Fitting a minibinder to a bacterial flavodoxin-like protein

A tryptophan, the largest of the amino acids, sits in a loop of this bacterial flavodoxin-like domain-containing protein, right beside a glutamate. Nearby, a helical stretch offers a proline, a phenylalanine, a methionine and two lysines. This mixed oily and charged surface was the site for an 88-residue minibinder.

Target sequence: MSNQSIKIIYASTSGNVEVVCDTVAEFLKEKGIESELFRSEQTSIDLIRENSLFLFATSTWENGTLNPFYMKLYKEMNELDLTGKRAGFIGLGDIRYEPVLFCAGLDVLKKRFTEKGGEEIHVNLKLNGDPYEFLDTVVKIWVDNFIKVLNKENDSKK

Starting binder: MRLEDRMLRLLRRLERDRRLMRLAFKLYVAMFFRPGAEEDPEAKREAVRRFKEQAREVAADRGIDIDDLPDDPEEFVDAFMEKLEEQQ

Structure prediction before any mutation:
Amino acid sequence: MSNQSIKIIYASTSGNVEVVCDTVAEFLKEKGIESELFRSEQTSIDLIRENSLFLFATSTWENGTLNPFYMKLYKEMNELDLTGKRAGFIGLGDIRYEPVLFCAGLDVLKKRFTEKGGEEIHVNLKLNGDPYEFLDTVVKIWVDNFIKVLNKENDSKK
Amino acid sequence: MRLEDRMLRLLRRLERDRRLMRLAFKLYVAMFFRPGAEEDPEAKREAVRRFKEQAREVAADRGIDIDDLPDDPEEFVDAFMEKLEEQQ
Repeated sequence: MSNQSIKIIYASTSGNVEVVCDTVAEFLKEKGIESELFRSEQTSIDLIRENSLFLFATSTWENGTLNPFYMKLYKEMNELDLTGKRAGFIGLGDIRYEPVLFCAGLDVLKKRFTEKGGEEIHVNLKLNGDPYEFLDTVVKIWVDNFIKVLNKENDSKK
Repeated sequence: MRLEDRMLRLLRRLERDRRLMRLAFKLYVAMFFRPGAEEDPEAKREAVRRFKEQAREVAADRGIDIDDLPDDPEEFVDAFMEKLEEQQ
């Protein structure tokens, strides 16, 4: 377990998701956890097939849809059995849309991951609007708690 | 590079142009997310023709004569990308 790298796969159109993911990676590093960032549209499905621990991050597109740059991986995931794979989920949205649509694009991605056998291992991080004020507060706490959940799961599987 | 990957690069190039991006995303879905679409070249060609009809005015507002671009999906994606790169 100690050498497992978390694969952070993200779709960002304005840079905000990327900023959040960079921050998450730095907080993981402070706790001795390696991670690597990948743009979703540049990511081979082999990355998912060959690894077991992920963070999926995306903003929501128009009318609550999945970010376009995640669509290829989303389609390709339908051909996989994701049993044994674990993931956390990070969404950026804008509450000015109806509340039912807030971060709905993340929910689309999460639904497929779990339907194919993957395990959601922590409460989702869902941020509204500009993330900069939340990085040292909400995001940091979320990462600390993600690590605790991950450690408990790893211990129970021994 | 596969056509889907080139189309995603095209979408990335259009990401700050919401009107054109919305239309190009519909093209992407039509070419790659319909059952059997990956093995149906005529369906992809029809999707390009439909995109050209829908995007004609929007593209013209950006100085692009979409009707001058080929209807063949492979050639269209590459030619459209070249036009966008010329417009800066």

Nothing here was measured: the structures were computed, and each mutation's effect was inferred from how a prediction model rated the interface. Every mutant was made from the current lead, initially the starting binder, and compared with it. Mutations always refer to the binder, and since they came in pairs, their individual effects remain uncertain.

The mutant with p.Leu11His and p.Phe32Tyr was predicted to bind worse. Leu11, in the binder's first helix, had rested on target Phe69, and the backbone of Phe32, in the second helix, had hydrogen-bonded to target Lys75. The mutant could not be placed reliably, but polar histidine may suit an oily ring less well than leucine.

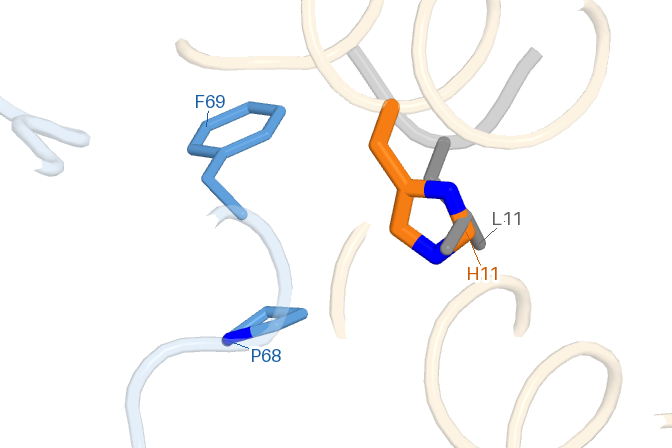
The p.Leu11His mutation near target Pro68 and Phe69, with the old side chain gray, the new one orange and target residues blue. Dashes in these pictures mark polar contacts in a single prediction; the text counts only contacts that most of the models share.

Combining p.Tyr28Arg with p.Phe33Trp gave a predicted loss. Both original second-helix rings had touched target Met71, and Phe33 also met target Lys75. The new arrangement was uncertain, though arginine brings positive charge toward a lysine-bearing surface and tryptophan needs extra room.

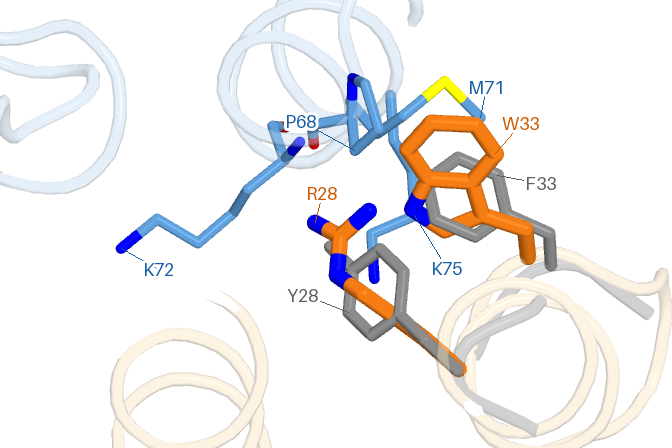
The p.Phe33Trp and p.Tyr28Arg mutations, overlaid on the earlier pose, near target Met71, Lys72 and Lys75.

With p.Phe33Leu and p.Arg34Gln, predicted affinity was lower. Leucine kept position 33 hydrophobic, and Arg34, in a binder loop, had made no consistent target contact. With no dependable model of the complex, the cause was unclear.

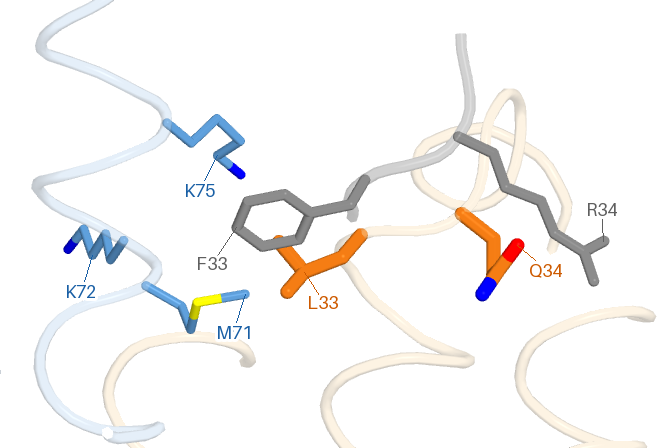
The p.Phe33Leu and p.Arg34Gln mutations near target Met71, Lys72 and Lys75.

The pair p.Arg12Leu and p.Phe25Lys was predicted to weaken binding. From the first helix, Arg12 had formed a salt bridge with target Glu41, hydrogen-bonded to the backbone of target Ser12 and leaned on target Phe69. Phe25, in the second, had covered target Trp61, Pro68 and Met71. No convincing pose emerged, plausibly because leucine cannot make those polar bonds and lysine puts charge on an oily patch.

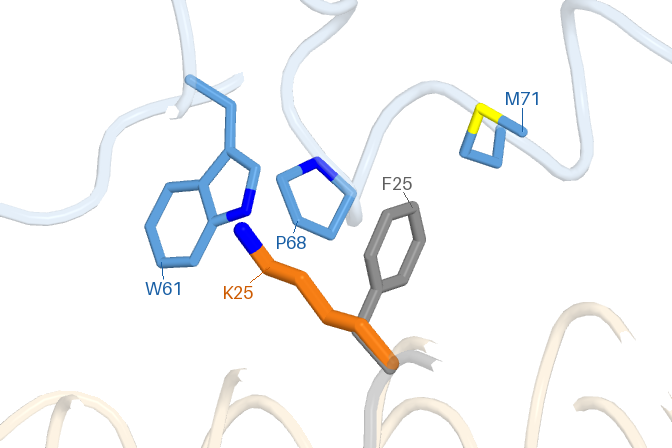
The p.Phe25Lys mutation, overlaid on the earlier pose, near target Trp61, Pro68 and Met71.

A predicted loss followed p.Leu8Gln and p.Phe33Asp. Leu8, in the first helix, had lain against target Lys72, and Phe33 against target Met71 and Lys75. Lysine has a greasy stem beneath its charged tip, so polar replacements may have sacrificed useful packing, though their placement was unresolved.

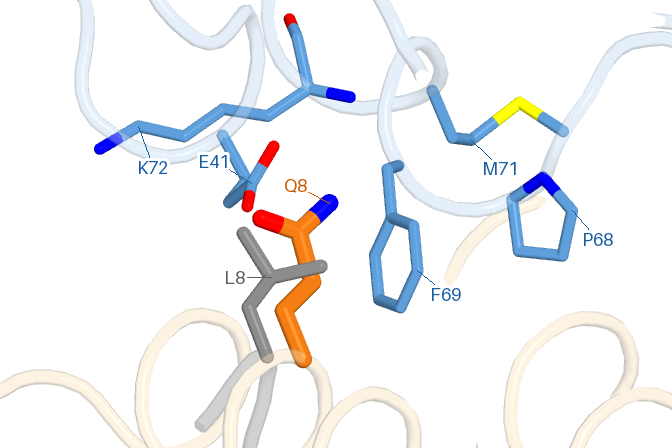
The p.Leu8Gln mutation near target Glu41, Phe69 and Lys72.

Introducing p.Phe25Gln and p.Phe33Trp lowered predicted affinity. Both phenylalanines had contacted target Met71. The model found no trustworthy fit, and either less hydrophobic cover at 25 or more bulk at 33 could have been responsible.

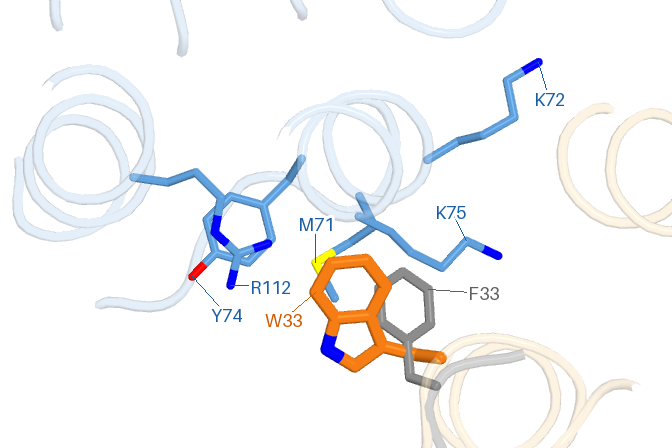
The p.Phe33Trp mutation, overlaid on the earlier pose, near target Met71, Tyr74 and Lys75.

The mutant carrying p.Glu4Ala and p.Glu38Asp was expected to bind worse. Glu4 in the first helix and Glu38 in a loop had each formed a salt bridge with target Lys75, and Glu4 also touched target Lys72. The pose was uncertain, but alanine removes the charge and aspartate shortens its reach.

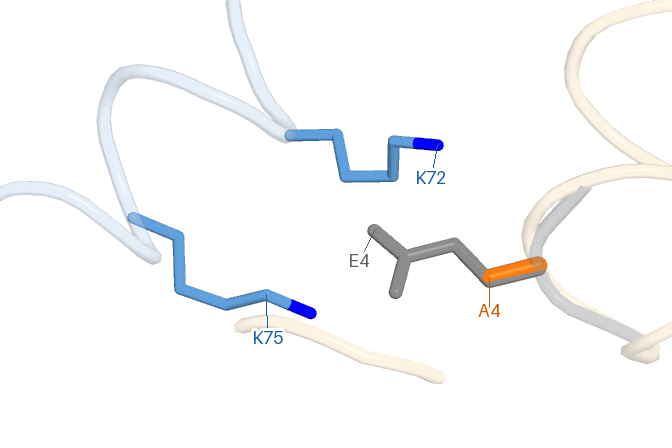
The p.Glu4Ala mutation, overlaid on the earlier pose, near target Lys72 and Lys75.

For p.Glu4Asp with p.Phe25Tyr, the result was a predicted loss. Aspartate might fall short of target Lys75, while tyrosine adds a hydroxyl to the ring that had covered target Trp61, Pro68 and Met71. Without a reliable pose, neither effect could be checked.

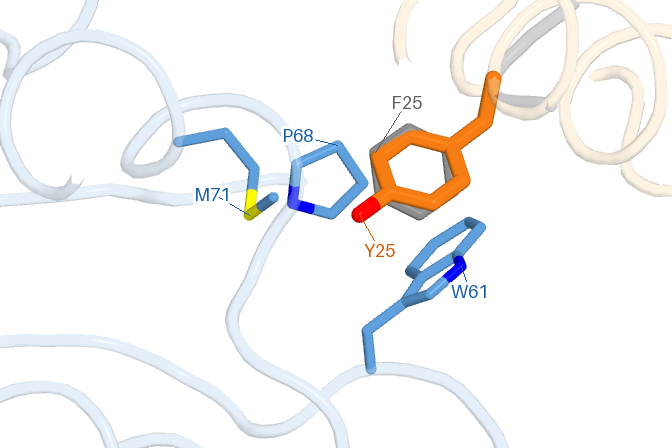
The p.Phe25Tyr mutation, overlaid on the earlier pose, near target Trp61, Pro68 and Met71.

Together, p.Glu15Ala and p.Met21Phe produced a large predicted gain. Glu15, in the first helix, had only grazed target Ser12, Thr13 and Phe69, and alanine just brushed Thr13. In the second helix, Phe21 met the same target residues as methionine had: Trp61, Pro68 and Phe69. A rigid ring may fill that aromatic corner better, and removing a poorly partnered charge may also have helped. This became the current lead.

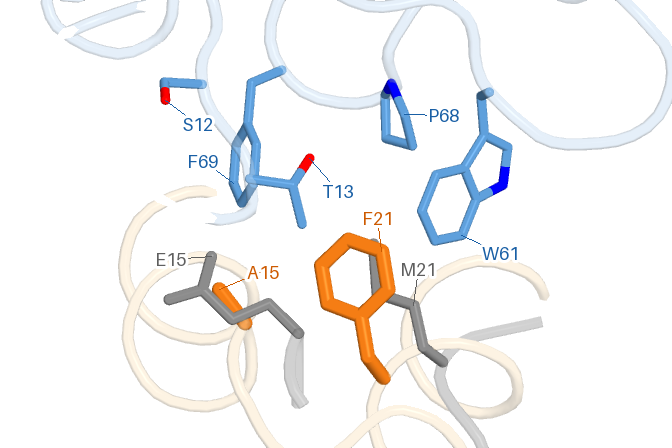
The p.Met21Phe and p.Glu15Ala mutations near target Ser12, Thr13, Trp61, Pro68 and Phe69.

Predicted affinity fell sharply with p.Glu4Arg and p.Arg34Met. The mutant had no settled pose. Arg34 had lacked a steady target partner, so the likelier cause was the charge reversal at position 4, which had faced target Lys72 and Lys75.

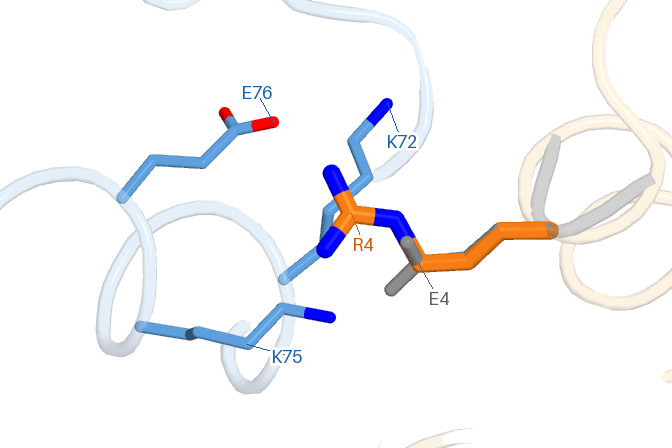
The p.Glu4Arg mutation, overlaid on the earlier pose, near target Lys72, Lys75 and Glu76.

The combination of p.Glu4Leu and p.Phe25Lys was predicted to bind far worse. It removed an acid that had paired with target Lys75 and put a charge where a ring had met target Pro68 and Met71. Either could explain why no credible complex was found.

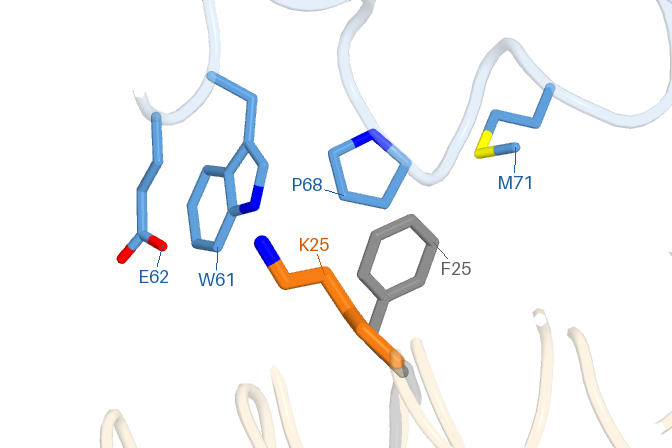
The p.Phe25Lys mutation, overlaid on the earlier pose, near target Trp61, Pro68 and Met71.

With p.Leu11Met and p.Phe33Ile came a predicted gain. Met11 stayed on target Phe69, Ile33 stayed on target Met71 and Lys75, and the binder's Phe32 regained its backbone hydrogen bond to Lys75, missing in the current lead. Flexible methionine and compact isoleucine may have let the helices settle better. Size alone was not a clear explanation, since leucine at 33 had appeared in a predicted loss. Both mutations were carried forward.

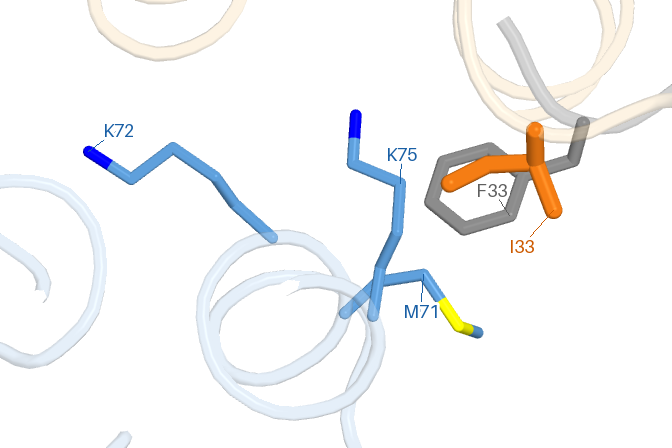
The p.Phe33Ile mutation near target Met71, Lys72 and Lys75.

Adding p.Ala15Phe and p.Ile33Gln caused a large predicted loss. Ala15 had by then rested on target Phe69, whereas the new ring met target Thr13 instead. Gln33 kept isoleucine's partners, target Met71 and Lys75, but with a polar amide. The ring may have been too bulky, or the amide a poor match for methionine.

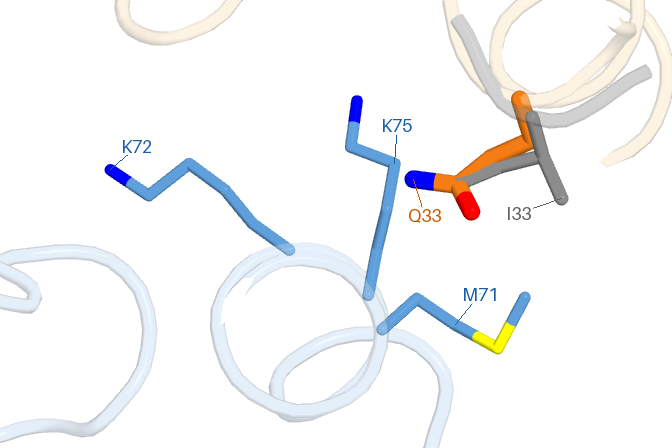
The p.Ile33Gln mutation near target Met71, Lys72 and Lys75.

After p.Phe32Ala and p.Glu38Gln, predicted affinity was much lower. Ala32 kept the backbone hydrogen bond to target Lys75, but neutral Gln38 traded a salt bridge with that lysine for a glancing contact. The lost charge probably mattered, although the missing ring might also have supported the binder's fold.

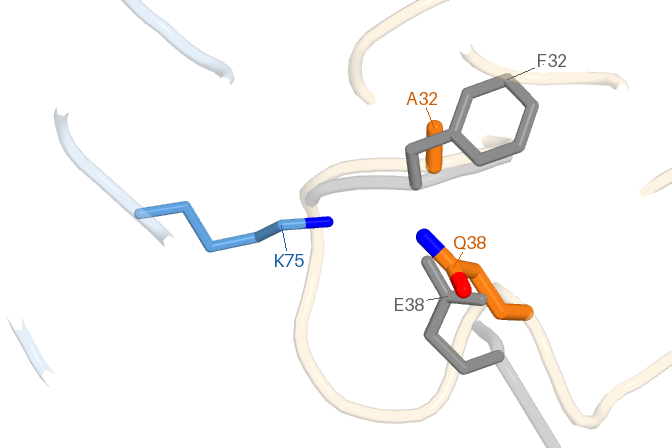
The p.Phe32Ala and p.Glu38Gln mutations beside target Lys75.

A large predicted loss accompanied p.Arg12Ser and p.Phe21Leu. The short serine gave up arginine's bonds to target Glu41 and the target Ser12 backbone, and hardly reached target Phe69. Leu21 kept target Trp61 and Phe69 but lost Pro68. The binder's Arg18 newly leaned on Trp61, and its Glu4 moved away from the like charge of target Glu76, apparently without making up the difference.

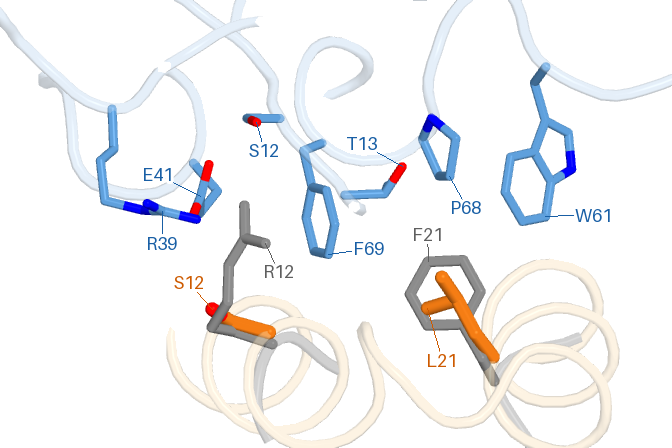
The p.Arg12Ser and p.Phe21Leu mutations near target Ser12, Glu41, Trp61, Pro68 and Phe69.

The mutations p.Ala15Leu and p.Phe25Tyr left predicted affinity about the same. Leu15 added target Thr13 to its contact with Phe69, and Tyr25 retained target Pro68 and Met71. Both seemed tolerated, unless their effects cancelled, which suggested that shortening Glu4 had driven the earlier loss involving Tyr25. The current lead stayed as it was.

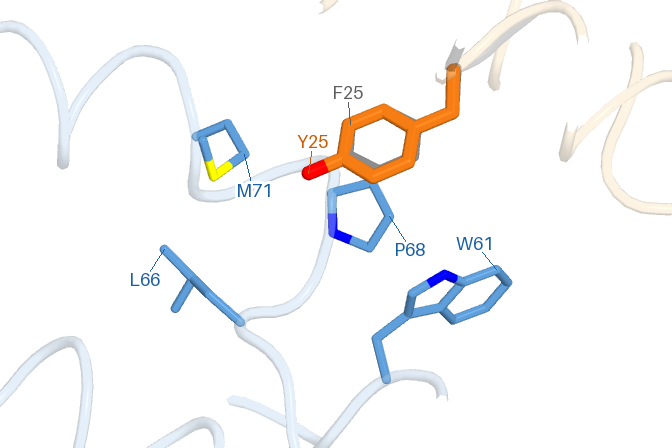
The p.Phe25Tyr mutation near target Trp61, Pro68 and Met71.

The mutant with p.Ala15Thr and p.Phe25Val was predicted to bind better. Thr15 touched target Thr13 as well as Phe69. The smaller Val25 kept target Pro68 but released Met71, which the binder's Val29 picked up. Binder Phe21 exchanged target Pro68 for Thr13, and binder Glu4 drew away from target Glu76. Trimming the ring may have allowed a snugger fit overall. This became the current lead.

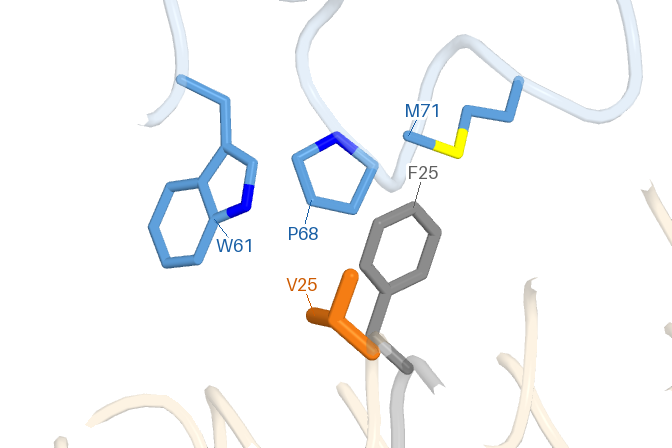
The p.Phe25Val mutation near target Trp61, Pro68 and Met71.

Pairing p.Arg12Gln with p.Phe32Leu brought a steep predicted loss. Glutamine relieved arginine's proximity to positively charged target Arg39, but lost the bonds to target Glu41 and Ser12 and only skimmed Phe69. Leu32 lost the backbone bond to target Lys75. Salt bridges from binder Asp5 to target Lys72 and from binder Arg18 to target Glu62 also disappeared, suggesting a wider shift of the interface.

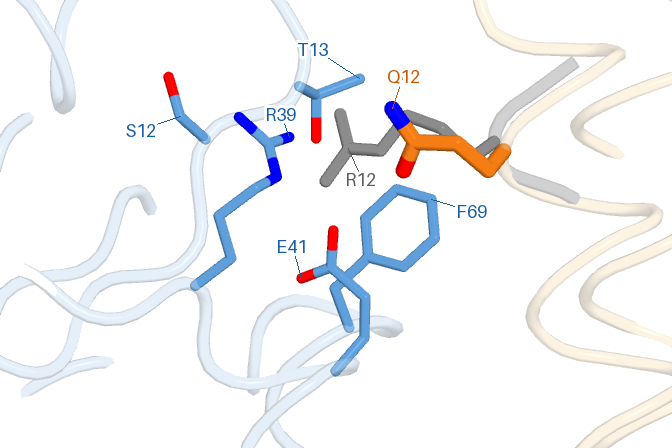
The p.Arg12Gln mutation near target Ser12, Arg39, Glu41 and Phe69.

The best design overall carried p.Leu11Met, p.Glu15Thr, p.Met21Phe, p.Phe25Val and p.Phe33Ile. It had a confidently modelled interface and was predicted to bind far better than the starting binder.

Final binder: MRLEDRMLRLMRRLTRDRRLFRLAVKLYVAMFIRPGAEEDPEAKREAVRRFKEQAREVAADRGIDIDDLPDDPEEFVDAFMEKLEEQQ

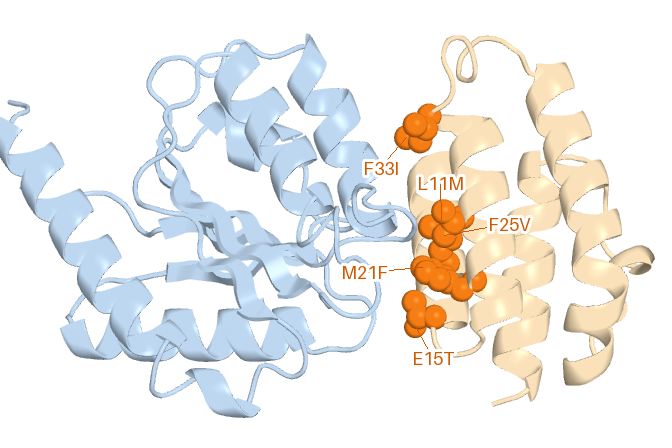
The whole final complex, with the target pale blue, the binder pale orange and side chains that differ from the start as orange spheres.

The predictions favored a hydrophobic center with matched charges around it. On the binder, that meant phenylalanine at 21 against target Trp61 and Phe69, methionine at 11 and a modest side chain such as threonine at 15 beside Phe69, and compact valine at 25 and isoleucine at 33 over target Pro68 and Met71, respectively. At the edges, they favored keeping binder Arg12 for target Glu41 and the Ser12 backbone, and binder Glu4, Glu38 and Phe32 around target Lys75. Binder Asp5, Arg18 and Arg22 supplied further salt bridges but were never varied.

With the caveat that every mutation had a partner, the predictions argued against replacing Arg12, against shortening or neutralizing the glutamates facing target Lys75, and against lysine or glutamine at binder position 25 or aspartate, glutamine or tryptophan at 33.